A phenylalanine on a strand of the target, with a valine and an isoleucine nearby, gave this otherwise largely polar site a small oily patch. The target was a HicA family toxin of a type II toxin-antitoxin system from Methanomicrobiales, and the binder was an antibody Fv. Every structure and every effect on binding described here came from computation, not from an experiment.

Target sequence: MPKLPVVSSSDIVRVLEKLGYSFVHQRGSHIKMVKETDNKRHMIIIPLRKEQTRPTLNNILNDIANHNDITKEDLVALFR

Starting design: VH: EVTLKESGPALVKPTQTLTLTCTFSGFGLSISRVVVGWIRQPPGKALEWLANIWAFNEKDYNPSLKNRLTISKDTSKNQVVLTMTNMDPVDTATYYCARLYLDKLDVWGQGTMVTVSS VL: DIQMTQSPSSLSASVGDRVTITCLASEDIDIVVAWYQQKPGKAPKLLIYAADTLESGVPSRFSGSGSGTDYTLTISSLQPEDFATYYCQQLKDPPYTFGGGTKVEIK

Co-folded model of the target and the binder:
């Protein structure tokens, strides 16, 4: 099982941009990122934090991996 | 390499509507994805936020301006447009547009001074 | 509306001094705060966002800190080019209010 480093919202945004997401909105302490391809749309909401909590990070990573047909291990490699 | 520039009249008479445009380059985004805020500053006074336009035309307005503001995107000219109705001498200020990215206004235009007087 | 109370409104300091500017939010803004520098006749320039994150190209003598309602901008060793007015802004919820500004005078 790959172990994740401590990651910030900026780290997640950087990885999402590499995967084709773009920033669309911010409200409260949350950022909305959206990826649109021909017939697919995926929205992810990210808390603004210097350090993401483990449950939140796990949920975000699972959502990204599932939507982008990427293993969680390969996704984690994008954070280094 | 991201830049923004405000354009509009330097002098407006009371009761007239002010129209300002924000021209930008280097964003690398379609107009629907451009996120910009407008801020003003009366001479010698603090900055005051006016409005944001988010991706996909979502908008926020400063409620203190009593629905005098409209922010929009002009797709034909690739610009963000701010209108402010019923101008008054107290609205005399430098008006800025700025790129809003995540939780910051990271690139600002140089500002345009608007004087409201008879 | 979230009010941002910035203090002091002005200060004078010598080159090399440590300068501290504070912003107090009327409710928890959860680090969604930015700091700007503005020189006379110029647009504001972003220094710090997310309370403590330095914008690229900003000298390391600038730092930010805080949480909840209390936030601080620090200049560790004031330089002549730091003569300016400084503003905080909360970006948590609209209206995205600025502090009243702090004018820093050298000498």
């Amino acid at each position: 099982m790959p172990k994740l480093p401590v990651v910030s919202s900026s780290d997640i945004v950087r990885v999402l941009e590499k995967l084709g997401y773009s920033f669309v909105h911010q409200r409260g302490s949350h950022i909305k990122m959206v990826k649109e391809t021909d017939n697919k749309r995926h929205m992810i909401i990210i808390p603004l934090r210097k350090e993401q909590t483990r449950p939140t990070l796990n949920n975000i990573l699972n959502d990204i991996a599932n939507h982008n047909d990427i293993t969680k291990e390969d996704l984690v490699a994008l954070f280094r | 390499e991201v830049t923004l520039k405000e354009s509009g009249p330097a002098l407006v008479k009371p009761t007239q509507t002010l129209t300002l445009t924000c021209t930008f380059s280097g964003f690398g985004l379609s107009i629907s994805r451009v996120v910009v805020g407008w801020i003003r500053q009366p001479p010698g006074k603090a900055l005051e936020w006016l409005a944001n336009i988010w991706a996909f035309n979502e908008k926020d307005y400063n409620p203190s301006l009593k629905n005098r503001l409209t922010i929009s995107k002009d797709t034909s000219k690739n610009q963000v447009v701010l209108t402010m109705t019923n101008m008054d001498p107290v609205d005399t200020a430098t008006y800025y547009c700025a790129r809003l990215y995540l939780d910051k206004l990271d690139v600002w235009g140089q500002g345009t001074m608007v004087t409201v007087s008879s | 509306d979230i009010q941002m109370t910035q203090s002091p409104s002005s200060l004078s300091a010598s080159v090399g001094d440590r300068v501290t500017i504070t912003c107090l939010a009327s409710e928890d803004i959860d680090i969604v705060v930015a700091w700007y520098q503005q020189k006379p006749g110029k647009a504001p320039k972003l220094l710090i966002y997310a309370a403590d994150t330095l914008e690229s190209g900003v000298p390391s003598r600038f730092s930010g800190s805080g949480s909840g309602t209390d936030y601080t901008l620090t200049i560790s060793s004031l330089q002549p080019e730091d003569f300016a007015t400084y503003y905080c802004q909360q970006l948590k919820d609209p209206p995205y209010t600025f502090g009243g500004g702090t004018k820093v005078e050298i000498k």

Binder residues carry H: for the heavy chain or L: for the light chain, and are numbered sequentially along each chain, not by an antibody scheme. Residues without a prefix, such as F23 or H25, belong to the target.

In the starting model, the heavy chain covered the strand around F23 and reached helix residues V13 and E17, while the light chain met R27 and the loop at G28 and S29. Each round edited the incumbent, the best design up to that point.

## Round 1: L:D93G

Swapped into the starting design, L:D93G severely impaired predicted binding and was dropped. This CDR-L3 aspartate had hydrogen-bonded to the backbone of G28. The variant could not be placed reliably on the target, so the cause is uncertain, but glycine may have both removed that bond and loosened the loop.

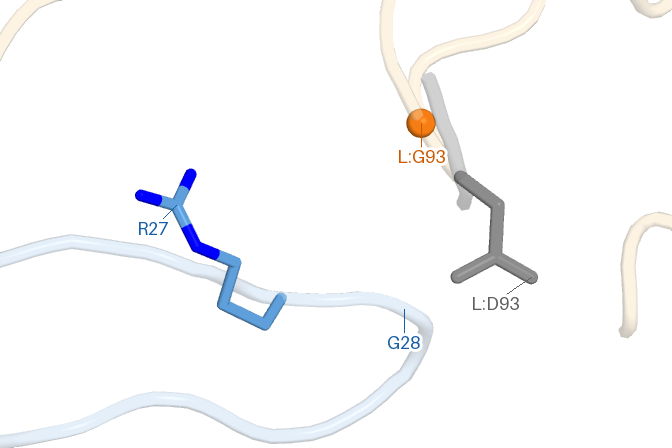
L:D93G beside R27 and G28, with the old side chain in gray, the new residue in orange and target residues in blue. In every panel, a dashed line is a polar contact in that particular model; the text follows the consensus of the predictions, so the two can differ.

## Round 2: H:Y101A

H:Y101A underperformed the incumbent in predicted binding and was set aside. In CDR-H3, the tyrosine had rested against F23 and hydrogen-bonded to E17. Alanine has neither a ring nor a hydroxyl for those jobs, a likely explanation, though no dependable model of the new complex emerged.

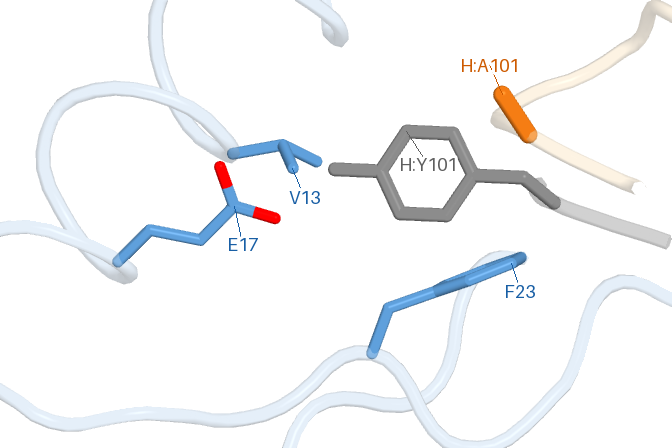
H:Y101A with target residues V13, E17 and F23.

## Round 3: H:L102V/L:K92Y

For predicted binding, H:L102V/L:K92Y was beneficial, and the pair became the incumbent. The smaller valine in CDR-H3 gave up V13 but stayed against F23 and I31. In CDR-L3, tyrosine preserved the lysine's packing and backbone-to-backbone hydrogen bond with G28 and also reached S29.

Elsewhere, L:I31 met L48, while H:W54 lost its hydrogen bond to H25. Broader coverage of the target's loops may have helped, but neither edit can be credited alone.

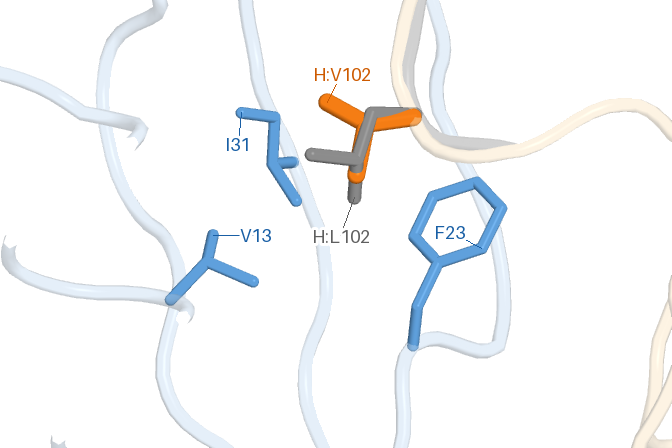
H:L102V with target residues V13, F23 and I31.

## Round 4: L:D52F

Applied to the incumbent, L:D52F was roughly neutral for modelled binding and was not kept. The CDR-L2 aspartate had lain against K50 and formed a salt bridge with it, whereas phenylalanine retained only the packing. Perhaps the charge pair was worth little, as is common near solvent, or the ring compensated for it.

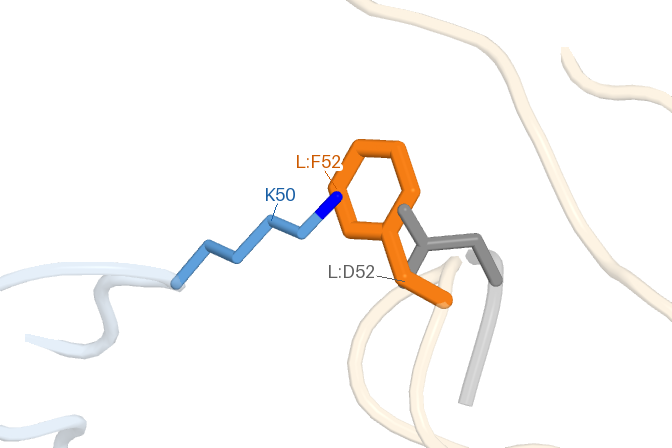
L:D52F next to the target's K50.

## Round 5: H:Y101W/L:D30S

Following H:Y101W/L:D30S, the complex was predicted to be less stable, so the incumbent stayed. Tryptophan leaned on V13 and E17 but lacked the tyrosine's E17 hydrogen bond and F23 contact. In CDR-L1, serine only grazed S29, which aspartate had both packed against and hydrogen-bonded. Either change could account for the decline.

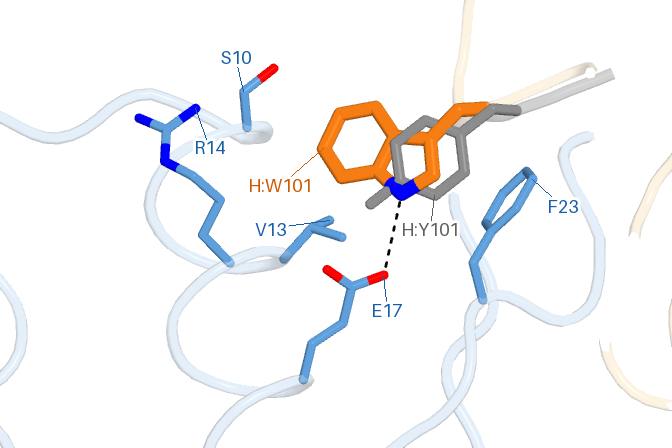
H:Y101W among target residues S10, V13, R14, E17 and F23.

## Round 6: H:A55E/L:D30S

Introducing H:A55E/L:D30S sharply weakened computed binding, and both edits were discarded. H:A55 in CDR-H2 had sat against V24, their backbones joined by a hydrogen bond, and L:D30 had held S29. The variant yielded no trustworthy binding geometry. A charge beside nonpolar V24 could be costly, but its effect was not separated from that of the serine.

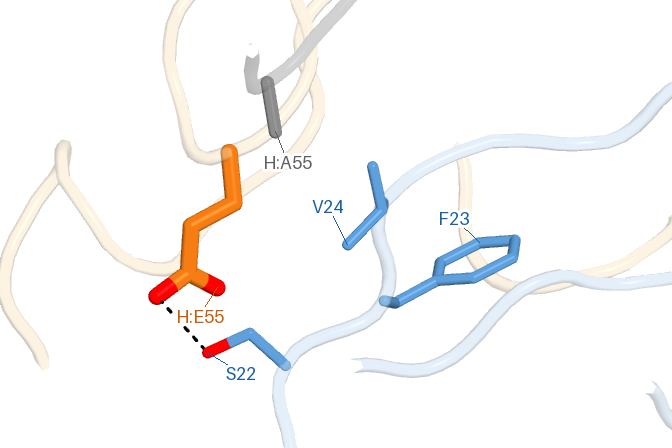
H:A55E alongside target residues S22, F23 and V24.

## Round 7: H:W54F/H:V102L

H:W54F/H:V102L fell short of the incumbent in the predictions and was not retained. Restoring leucine recovered the V13 contact. In CDR-H2, however, tryptophan had spanned F23, H25 and Q26, while phenylalanine lay on V24 and H25.

Neighboring H:A55 lost its packing and backbone bond with V24, and L:I31 left L48. The smaller ring may have shifted CDR-H2 on the strand, though the leucine could also have contributed.

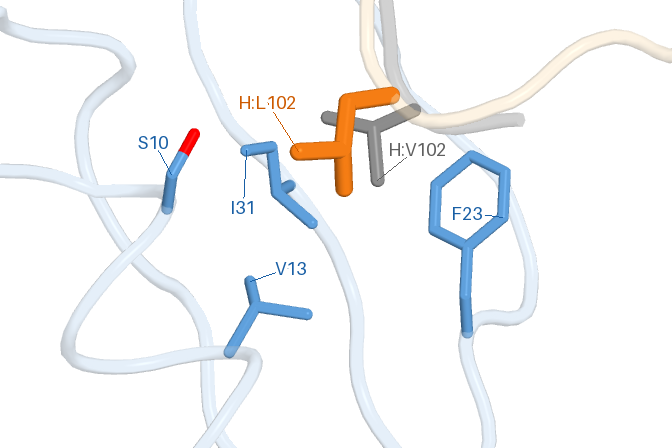
H:V102L with target residues S10, V13, F23 and I31.

## Round 8: H:A55Y

H:A55Y helped predicted binding and was carried forward. Tyrosine kept the backbone bond and packing at V24 and extended onto S22. H:R33 in CDR-H1 regained a hydrogen bond to S22, while H:E58 lost one to H25. The ring probably helped by covering more of the strand without disturbing the backbone pairing.

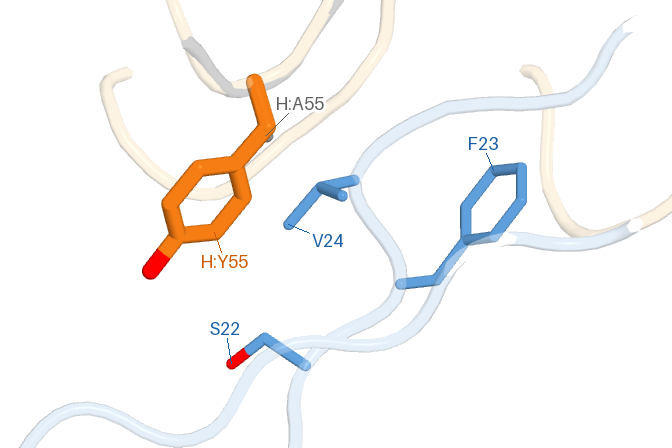
H:A55Y alongside target residues S22, F23 and V24.

## Round 9: H:Y101L

Applied to the new incumbent, H:Y101L disfavored modelled binding and was dropped. Leucine still touched F23, but its side chain could not hydrogen-bond to E17. H:F56 traded E36 for M43, H:Y55 reached V34 and H:V102 reached V13, without making up the difference. Nonpolar packing alone seemed insufficient at this position.

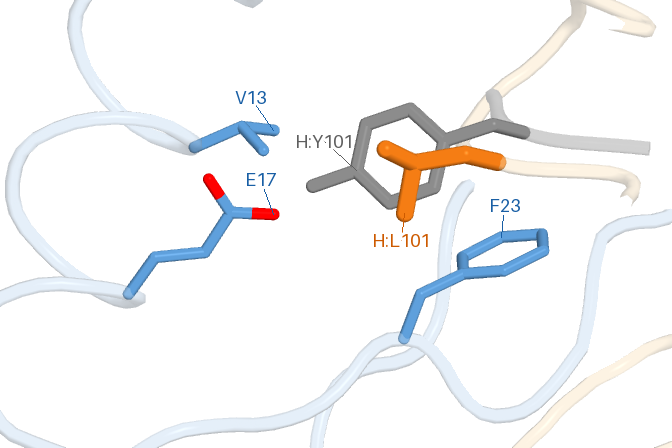
H:Y101L with target residues V13, E17 and F23.

## Round 10: H:W54N/L:V32H

After H:W54N/L:V32H, the computed complex was far less stable, and the incumbent stood. Tryptophan had covered F23, H25 and Q26, and the CDR-L1 valine had touched S29 and L48. Polar replacements may have spoiled either patch, but the variant's placement was too uncertain to tell.

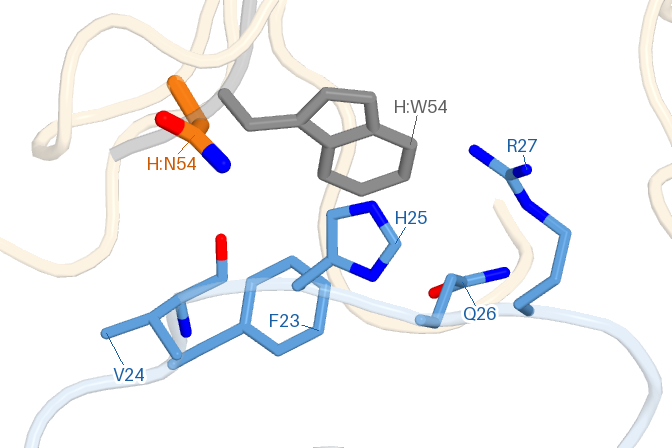
H:W54N, with the variant laid onto the earlier design's pose, near F23, V24, H25, Q26 and R27.

## Round 11: H:D103F

Swapped into the incumbent, H:D103F boosted predicted binding and was kept. The CDR-H3 aspartate had offered a backbone hydrogen bond to Q26 and contact with L48. Phenylalanine preserved these and also nestled against Q26, S29, H30 and I31. H:L100 gained contact with Q26, while H:W54 lost F23. The ring apparently filled space that the short, charged side chain had left open.

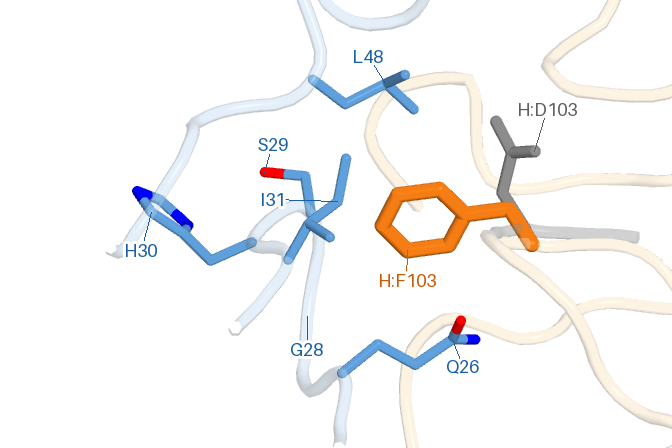
H:D103F among target residues Q26, G28, S29, H30, I31 and L48.

## Round 12: H:W54H

H:W54H trailed the incumbent in predicted binding and was rejected. Histidine stayed on H25 but no longer reached Q26, and new packing between H:E58 and H25 did not compensate. Made alone, this edit gave the clearest sign that the breadth of tryptophan's ring system mattered.

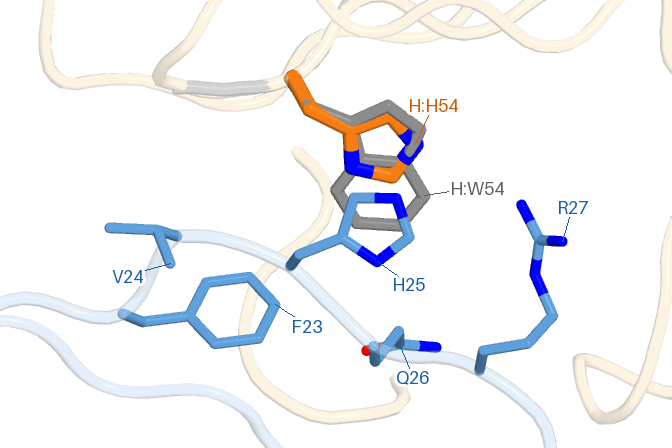
H:W54H facing target residues F23, V24, H25, Q26 and R27.

## Round 13: H:W54L/H:Y101K

For modelled binding, H:W54L/H:Y101K was very harmful, and neither edit survived. Leucine held H25 but lost Q26. Lysine formed a salt bridge with E17 but gave up the tyrosine's packing on E17 and F23.

Nearby, H:Y55 gained V34 and a hydrogen bond to E36, and H:F56 moved from E36 to M43. H:L100 lost Q26, and H:F103 lost H30. A complementary charge apparently could not repay the combined loss of aromatic surface.

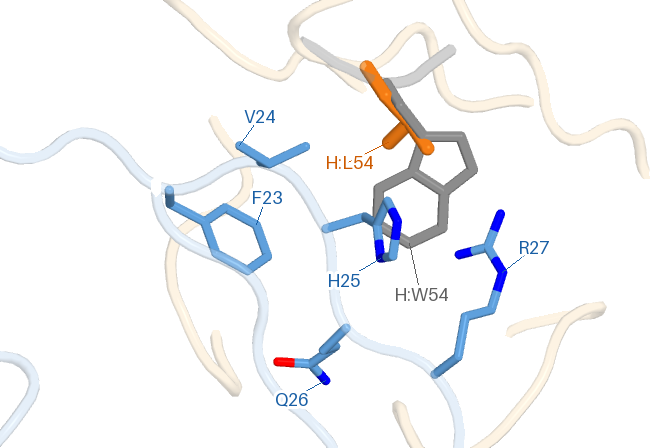
H:W54L facing target residues F23, V24, H25, Q26 and R27.

## Round 14: L:T53V

On the incumbent, L:T53V left predicted binding about the same and was not adopted. The CDR-L2 threonine had hydrogen-bonded to K50, while valine, similar in shape but without a hydroxyl, made no lasting target contact. As in round 4, an individual polar link to K50 seemed dispensable.

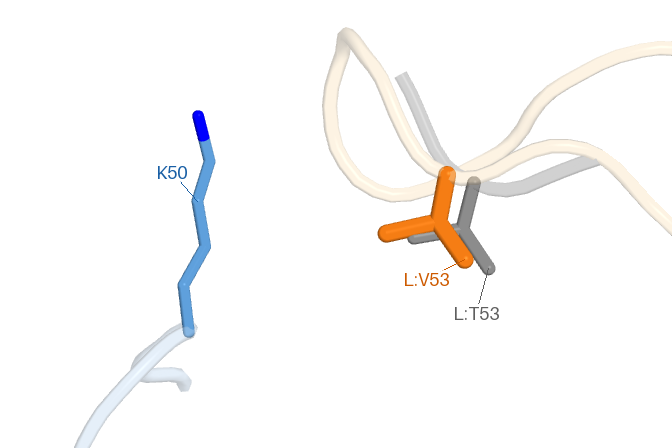
L:T53V next to the target's K50.

## Round 15: H:L100Y/L:D52E

Following H:L100Y/L:D52E, the complex was computed to be less stable, and the pair was left out. In CDR-H3, tyrosine kept the leucine's Q26 packing, added a hydrogen bond there and reached F23. Glutamate maintained the K50 salt bridge and added packing against it.

H:W54 regained F23 and H:E58 re-engaged H25, while L:T53 lost its bond to K50. These changes were mostly gains and do not explain the decline.

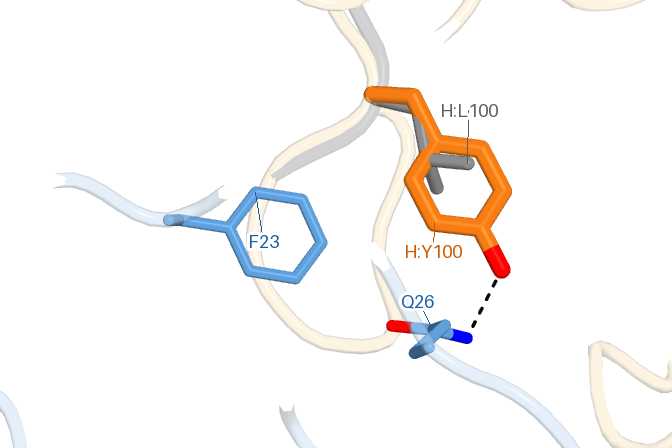
H:L100Y with target residues F23 and Q26.

## What the target favored

The best design overall came from round 11. It carried H:A55Y/H:L102V/H:D103F/L:K92Y, had a confidently modelled interface and far surpassed the start in predicted binding.

Final design: VH: EVTLKESGPALVKPTQTLTLTCTFSGFGLSISRVVVGWIRQPPGKALEWLANIWYFNEKDYNPSLKNRLTISKDTSKNQVVLTMTNMDPVDTATYYCARLYVFKLDVWGQGTMVTVSS VL: DIQMTQSPSSLSASVGDRVTITCLASEDIDIVVAWYQQKPGKAPKLLIYAADTLESGVPSRFSGSGSGTDYTLTISSLQPEDFATYYCQQLYDPPYTFGGGTKVEIK

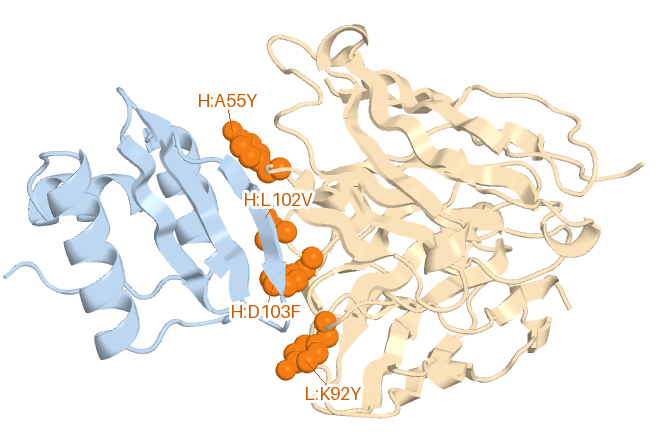
The whole final complex, with the target in pale blue, the binder in pale orange and side chains that differ from the start as orange spheres.

The predictions favored aromatic side chains at particular heavy-chain positions: tryptophan at H:54 over H25 and Q26, tyrosine at H:55 along S22 and V24, and phenylalanine at H:103 between Q26 and L48. At H:101 they favored tyrosine, the only residue tried that was seen to combine F23 packing with a hydrogen bond to E17. A compact valine at H:102 and a tyrosine at L:92 were favored as a pair.

Around this core, the best model retained backbone bonds to V24, Q26 and G28, the L:D30 hydrogen bond to S29, and a salt bridge from H:D60 to R27 that no edit probed. Aspartate was strongly preferred to glycine at L:93, although its G28 bond was absent from the final model. The positions facing K50 tolerated the single edits tried.

The predictions argued against shrinking H:W54 or replacing H:Y101. Less certainly, since these edits came in pairs, they also argued against glutamate at H:55, serine at L:30, histidine at L:32 and tyrosine at H:100, where extra contacts came without a better design.